# A minibinder against the toxin RelE

A helix-borne tyrosine stands out in this site on RelE, a bacterial addiction module toxin: it hydrogen-bonds to the binder's backbone while hydrophobic side chains gather around it. The binder is a helical miniprotein of 76 residues. All structures and binding effects here are computed, and none is measured.

Target: MTLPKKEDYIFYQGEKFQVEFYFTKTGKMPAKEYLEKESLDVQVKLAALVKYIADYGRLYDITKFRKVDSRDNIFEFKPVNHRFFSFFYKGRKIIITNAYMKKSQKVSKGDLEKARNMKKAYADRIKGGIYYEKN

Starting binder: MSPVEKFLKSGKNPNSAVKFIFKFLERYLPFEEYLGGDSKKFDEDFEKVVKMFIDFSKLAKSNFEEAYKIYVEIMQ

Modelled complex:
Amino acid sequence: MTLPKKEDYIFYQGEKFQVEFYFTKTGKMPAKEYLEKESLDVQVKLAALVKYIADYGRLYDITKFRKVDSRDNIFEFKPVNHRFFSFFYKGRKIIITNAYMKKSQKVSKGDLEKARNMKKAYADRIKGGIYYEKN
Amino acid sequence: MSPVEKFLKSGKNPNSAVKFIFKFLERYLPFEEYLGGDSKKFDEDFEKVVKMFIDFSKLAKSNFEEAYKIYVEIMQ
């Protein structure tokens, strides 16, 4: 398998941030695959939240976007009853890792742990020069 | 597969649907008007724009030619 190209992993290029889907070593994009299976209203609602933050740098409405994990600085986009975990990275990037459908008022600990692991994997692969396709 | 994705996959790469969504939002939901923190107005306008998008997806299914004209106009 080849690594995804920019057109596959870049969700939105905003004025303040580039928003990307995290991809695994085999090129799978968990959050992108989740989003593609959802209804159009979820897709459009996530896109609106992403565009707002990526263009203007902030979204203070915690019902739409908030930090959920101070240890690893994990944030969530909150379209309807879905949660898309993300993290900020140097180079003006926001990386969306994985998603789940909320079933209770508490954050899914298992899905949050997946997001933490994906953030660590991203950072390690960046340091090793093996995440983005080389020129 | 949604009607928009089906419409946009008639010879185009799958990422065209995502770009179309963002262009649609840019045209109909001017975020500058909400930077003052009026989240109620944002929510109201956002729901209208979501409905407009869903109506467009229905149009793409029922009248592909008209939906394609709108798609081209939004994507320019």

That tyrosine is target Y52. Binder helices 2, 3 and 4 cover it and the neighbouring surface. Each mutant is built on the running best, initially the starting binder, and compared with it.

## Mutant 1

F22→M replaces a helix 2 ring lodged among target F11, Y12, A47, V50 and K51. E32→F, on helix 3, replaces a hydrogen-bond partner of target Y56. Predicted binding is much weaker, and no reliable complex emerges. Either replacement could be responsible, and neither is kept.

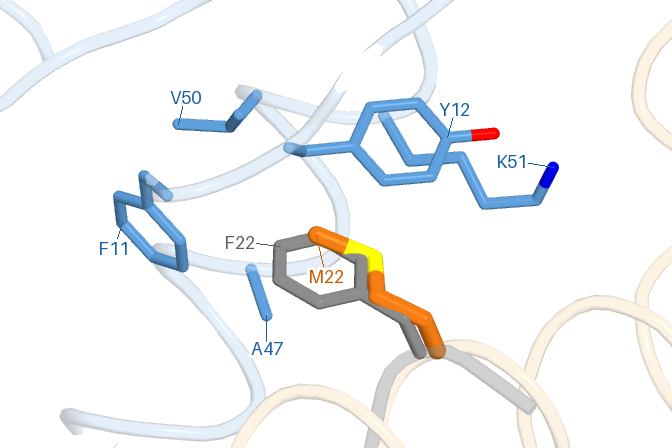
F22→M among target F11, Y12, A47, V50 and K51, with the old side chain gray, the new one orange and target residues blue. Dashes in these pictures mark polar contacts in a single prediction; the text counts only contacts that most of the models share.

## Mutant 2

I21→W changes a helix 2 residue resting on target V44, and S39→R a helix 4 residue grazing target D61. The predicted effect is strongly negative, leaving the binder's placement uncertain. Both new side chains are much larger, so crowding is plausible. Both are dropped.

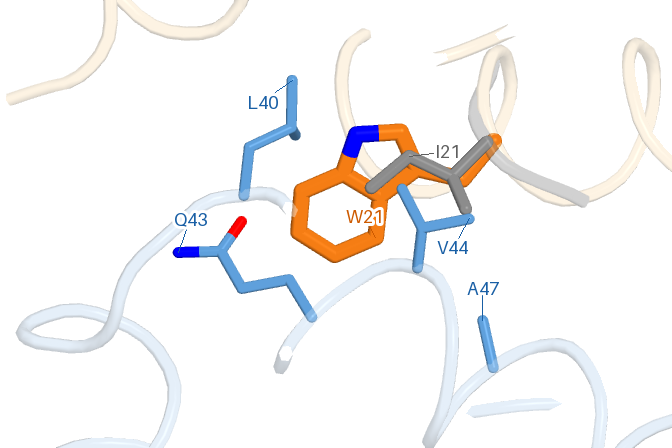
I21→W beside target L40, Q43, V44 and A47.

## Mutant 3

N15→D alters a helix 2 amide hydrogen-bonded to target K32 and the backbone of target E7. F22→E puts an acid where the ring meets target F11 and Y12. Predicted binding is far weaker, with no dependable bound structure. Burying a charge in that largely nonpolar pocket is a likely cost, though it is not tested alone. The start remains the running best.

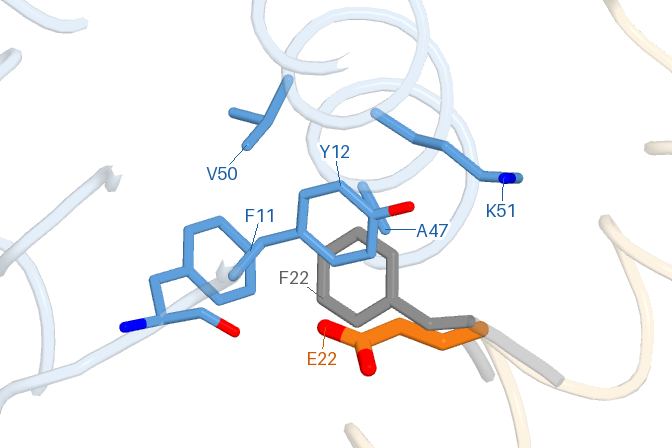
F22→E with target F11, Y12, A47, V50 and K51.

## Mutant 4

F22→L makes the same pocket residue aliphatic, while E32→Y replaces the acid bonded to target Y56. The pair has a large negative predicted effect and is discarded. The model cannot place the binder reliably. Hydrophobicity alone may not satisfy the pocket, or a ring at binder position 32 may interfere.

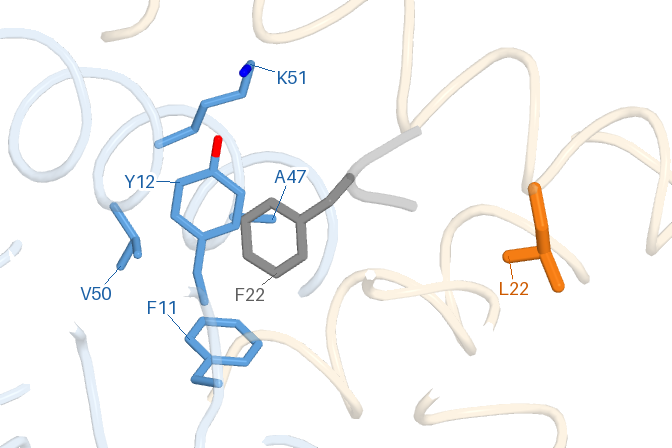
F22→L, overlaid on the earlier design's pose, with target F11, Y12, A47, V50 and K51.

## Mutant 5

L25→F enlarges a helix 2 contact with target A47 and A48. F46→D replaces a helix 4 ring lying against target K45 and A48. Predicted binding is much weaker, and no convincing arrangement appears. Extra bulk over the alanines or a buried carboxylate could explain this. Neither replacement stays.

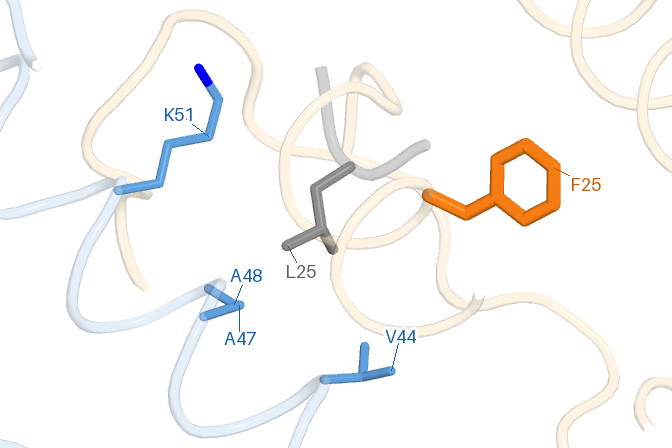
L25→F, overlaid on the earlier design's pose, with target V44, A47, A48 and K51.

## Mutant 6

A17→L and V18→F enlarge neighbours on helix 2. A17 has no lasting target contact, and V18 touches target F11. Predicted binding is stronger, making this the running best.

Binder L17 brushes target Q43, while F18 spreads across target F11, K32, L35 and E36. Binder P14 gains target E36, and binder S2 leaves target L40. Added nonpolar coverage may help, but the credit belongs to the pair.

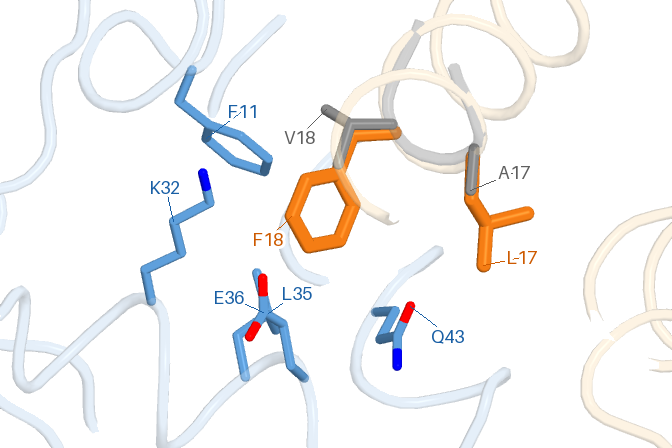
V18→F and A17→L with target F11, K32, L35, E36 and Q43.

## Mutant 7

F18→T removes the ring spanning target F11, K32, L35 and E36, and E32→A removes the carboxylate bonded to target Y56. Predicted binding is about the same, so the running best stands.

T18 retains only target F11, A32 scarcely reaches target Y56, and binder P14 loses target E36. Apparently neither the ring nor that hydrogen bond is essential, which suggests that L17 contributes to the previous gain.

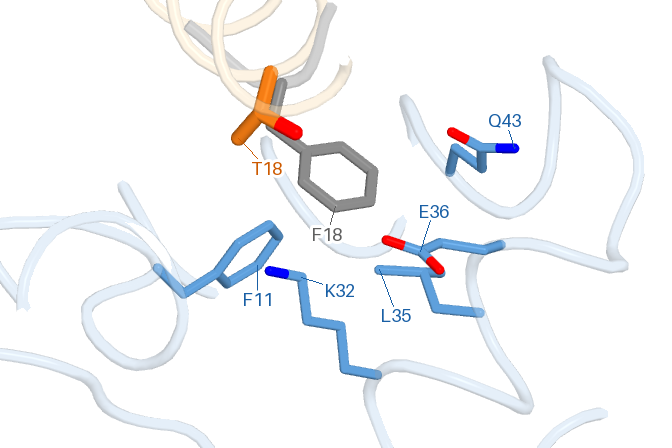
F18→T with target F11, K32, L35, E36 and Q43.

## Mutant 8

P3→Y changes a helix 1 residue now touching target L40. E26→Q neutralizes a helix 2 acid just within reach of target K51. The predicted effect is neutral, and neither is adopted.

Y3 makes no steady contact, while Q26 settles against target K51. Binder F31 trades side-chain contact with target K51 and Y56 for a backbone hydrogen bond to that tyrosine. These and other small shifts may cancel.

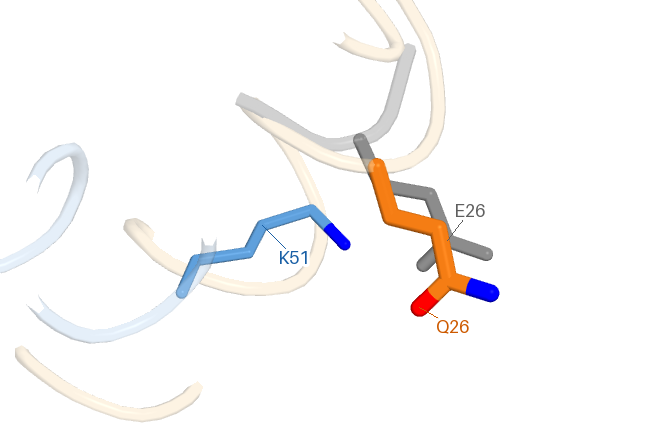
E26→Q beside target K51.

## Mutant 9

F22→Y adds a hydroxyl to the ring beside target F11 and Y12, and E26→M replaces the acid skimming target K51. Predicted binding is far weaker, and the pair is set aside. Without a trustworthy complex, contacts cannot show whether the hydroxyl, the methionine or their combination is responsible.

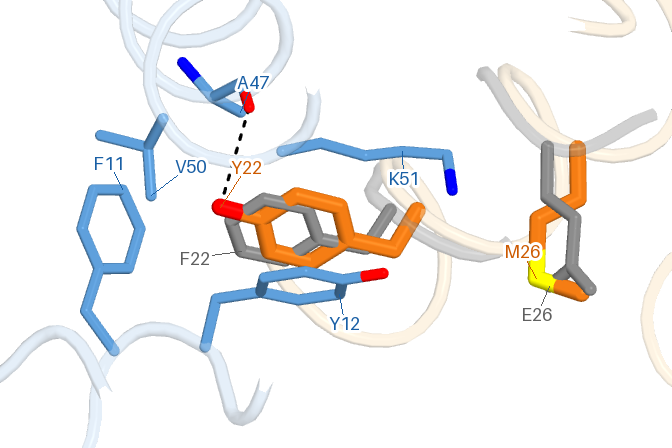
F22→Y and E26→M with target F11, Y12, A47, V50 and K51.

## Mutant 10

F46→L, alone, shrinks the helix 4 residue against target K45 and A48. The predicted effect is large and positive, and L46 joins the running best.

Leucine keeps the same partners, but its surroundings change. Binder L25 reaches target V44, binder F42 reaches target L49, and binder S39 hydrogen-bonds to target D61. A close approach between the negative charges of binder D43 and target D61 disappears, although binder I54 loses target L40. The smaller side chain probably lets the helices seat better.

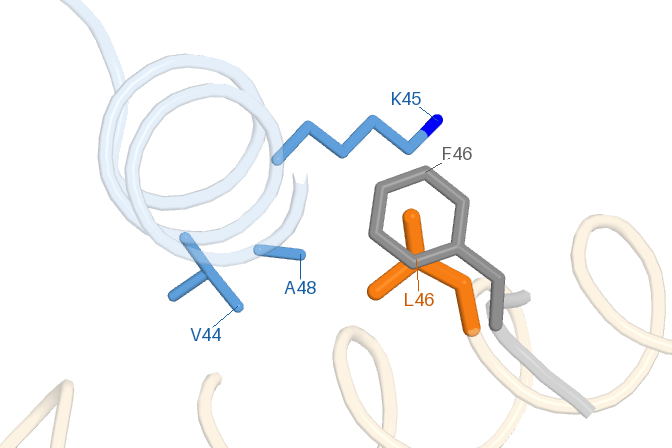
F46→L against target V44, K45 and A48.

## Mutant 11

F64→P changes a helix 5 residue with no persistent target contact. Predicted binding is essentially unchanged. The proline also stays off the target, which may explain the tolerance despite its tendency to disrupt helices. F64 is retained.

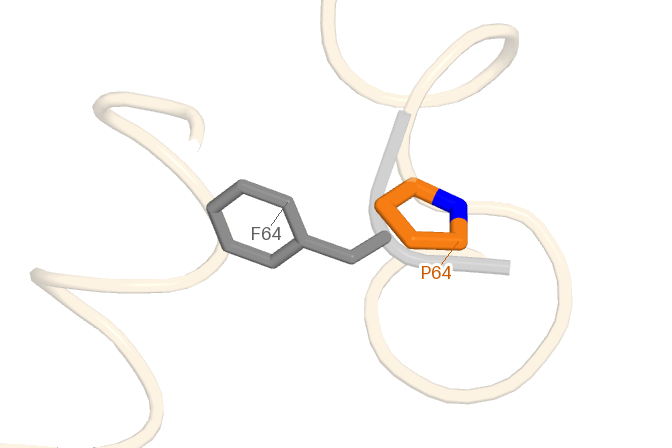
F64→P, with no target residue near enough to draw.

## Mutant 12

F22→Y returns to the pocket at target F11 and Y12, now with L35→V, which shortens a helix 3 contact with target Y52 and Y56. The predicted effect is neutral, leaving the running best in place.

Y22 keeps the pocket contacts except target V50, and V35 touches only target Y56. Tyrosine evidently can fit, so the loss in mutant 9 may reflect E26→M or the earlier background containing F46.

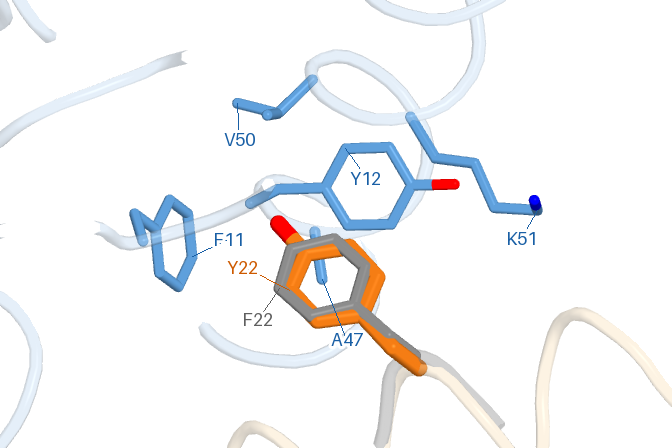
F22→Y among target F11, Y12, A47, V50 and K51.

## Mutant 13

F18→T again removes the ring covering target F11, K32, L35 and E36, while E32→K reverses a charge beside target Y56. Predicted binding holds level, and neither is carried forward.

Binder T18 keeps target F11, and the new lysine leans on target Y56. Charge seems to matter little at binder position 32.

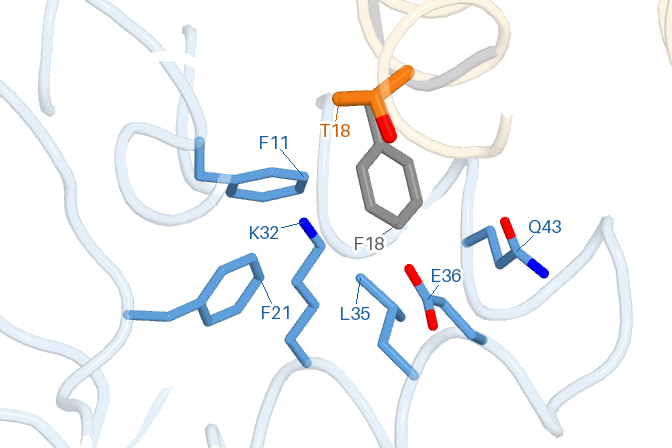
F18→T with target F11, F21, K32, L35, E36 and Q43.

## Mutant 14

N15→D replaces the amide now hydrogen-bonded to target E7, D8 and K32. L35→E replaces the leucine on target Y52 and Y56. There is little predicted effect, and the running best stays.

D15 forms a salt bridge with target K32 but sits near the like charge of target D8, perhaps an even trade. E35 keeps target Y56, while both it and binder F42 lose target Y52.

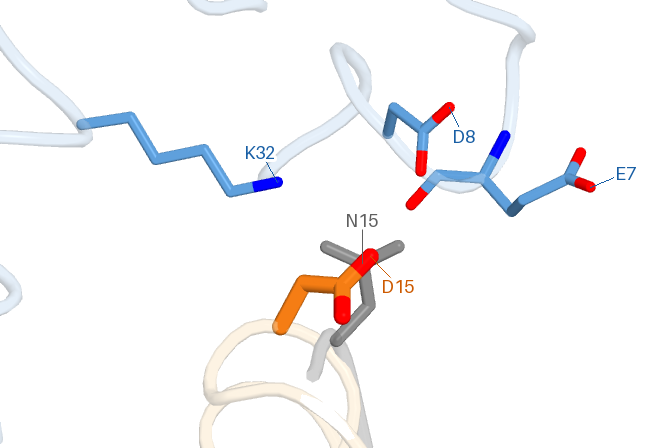
N15→D with target E7, D8 and K32.

## Mutant 15

G11→L changes a helix 1 residue without a steady target contact, and S57→M lengthens a helix 4 residue grazing target L40. Predicted binding is stronger, and both enter the running best.

M57 now rests on target L40, while binder V4 loses that contact and L11 remains off the target. Methionine plausibly covers the leucine better than a small polar serine does. Replacing glycine may also steady helix 1, and the two effects are not separated.

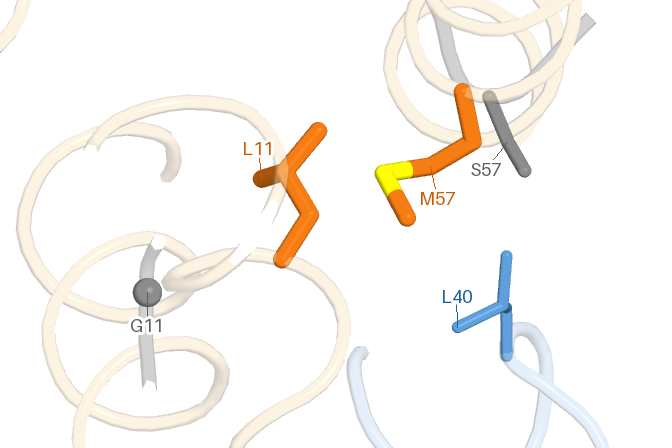
S57→M and G11→L with target L40.

## Mutant 16

I21→M alters the contact with target V44, and L46→F restores the ring against target K45 and A48. The predicted effect is negative, so both are dropped.

M21 touches target Q43 as well as V44, and binder F18 loses target K32. F46 keeps its partners, but binder S39 loses its bond to target D61, binder F42 leaves target L49, and binder D43 again approaches target D61. This partial reversal of mutant 10 points to the ring, though M21 may contribute.

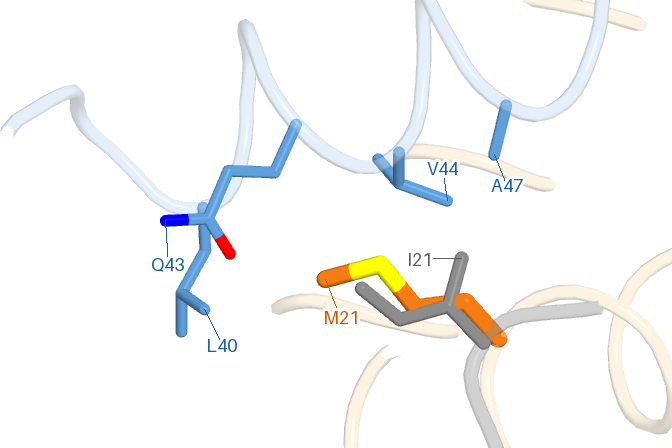
I21→M beside target L40, Q43, V44 and A47.

## Mutant 17

L17→N makes a light contact with target L40 and Q43 polar, and M57→F replaces the methionine on target L40. Predicted binding is weaker, and neither is kept.

F57 still meets target L40, but N17 has no stable contact, and binder N15 loses its hydrogen bonds to target E7, D8 and K32. L17 may help position that end of helix 2, or the rigid ring may shift the binder.

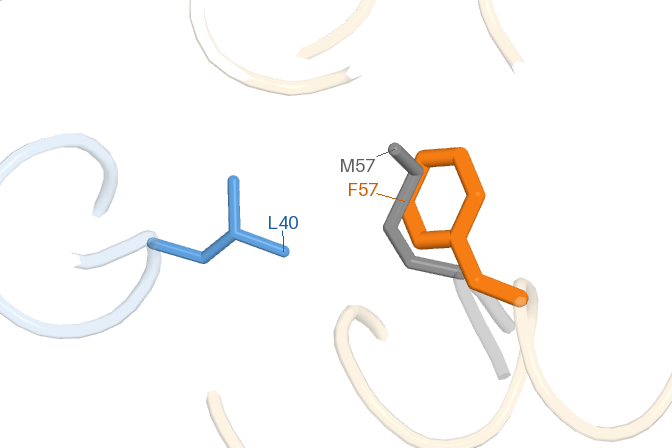
M57→F against target L40.

## The overall best

Mutant 15 is the best design, carrying G11→L, A17→L, V18→F, F46→L and S57→M. Its predicted binding is much stronger than that of the start, and its interface is modelled with confidence.

Final binder: MSPVEKFLKSLKNPNSLFKFIFKFLERYLPFEEYLGGDSKKFDEDLEKVVKMFIDFMKLAKSNFEEAYKIYVEIMQ

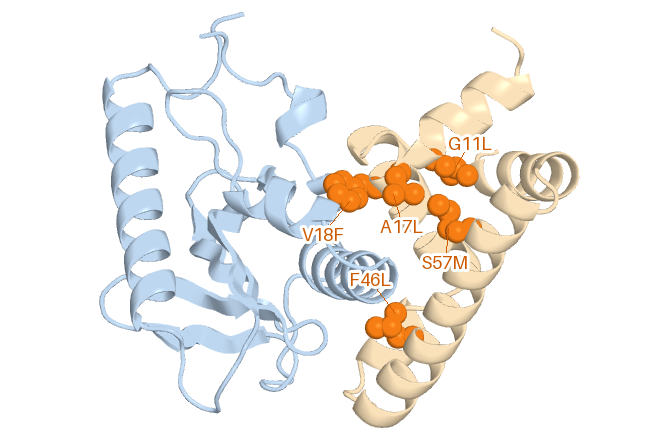
The final complex, with the target pale blue, the binder pale orange and side chains that differ from the start as orange spheres.

## What this target wants

The predictions favor close nonpolar coverage of target L40, V44, A47 and A48, supplied by binder I21, L25, L46, V50, F53, I54 and M57. The clearest preference is leucine over phenylalanine at position 46. Support for L17 with F18, and for L11 with M57, comes in pairs.

The pocket by target F11 and Y12 appears to favor an aromatic residue at binder position 22, with tyrosine tolerated in one setting. Binder F31, L35 and F42 surround target Y52. At the edges, binder N15 and S39 supply hydrogen bonds, and binder D43 and E47 form salt bridges with target K64 and K45, respectively. Binder positions 15, 18, 32 and 35 accept some changes of size or charge.

The predictions argue against nonaromatic residues at 22, an acid at 46, and large rings at 21, 25 or 32. They also counsel caution with M26, N17 and F57. Each of these warnings rests on paired replacements, so the individual costs remain uncertain.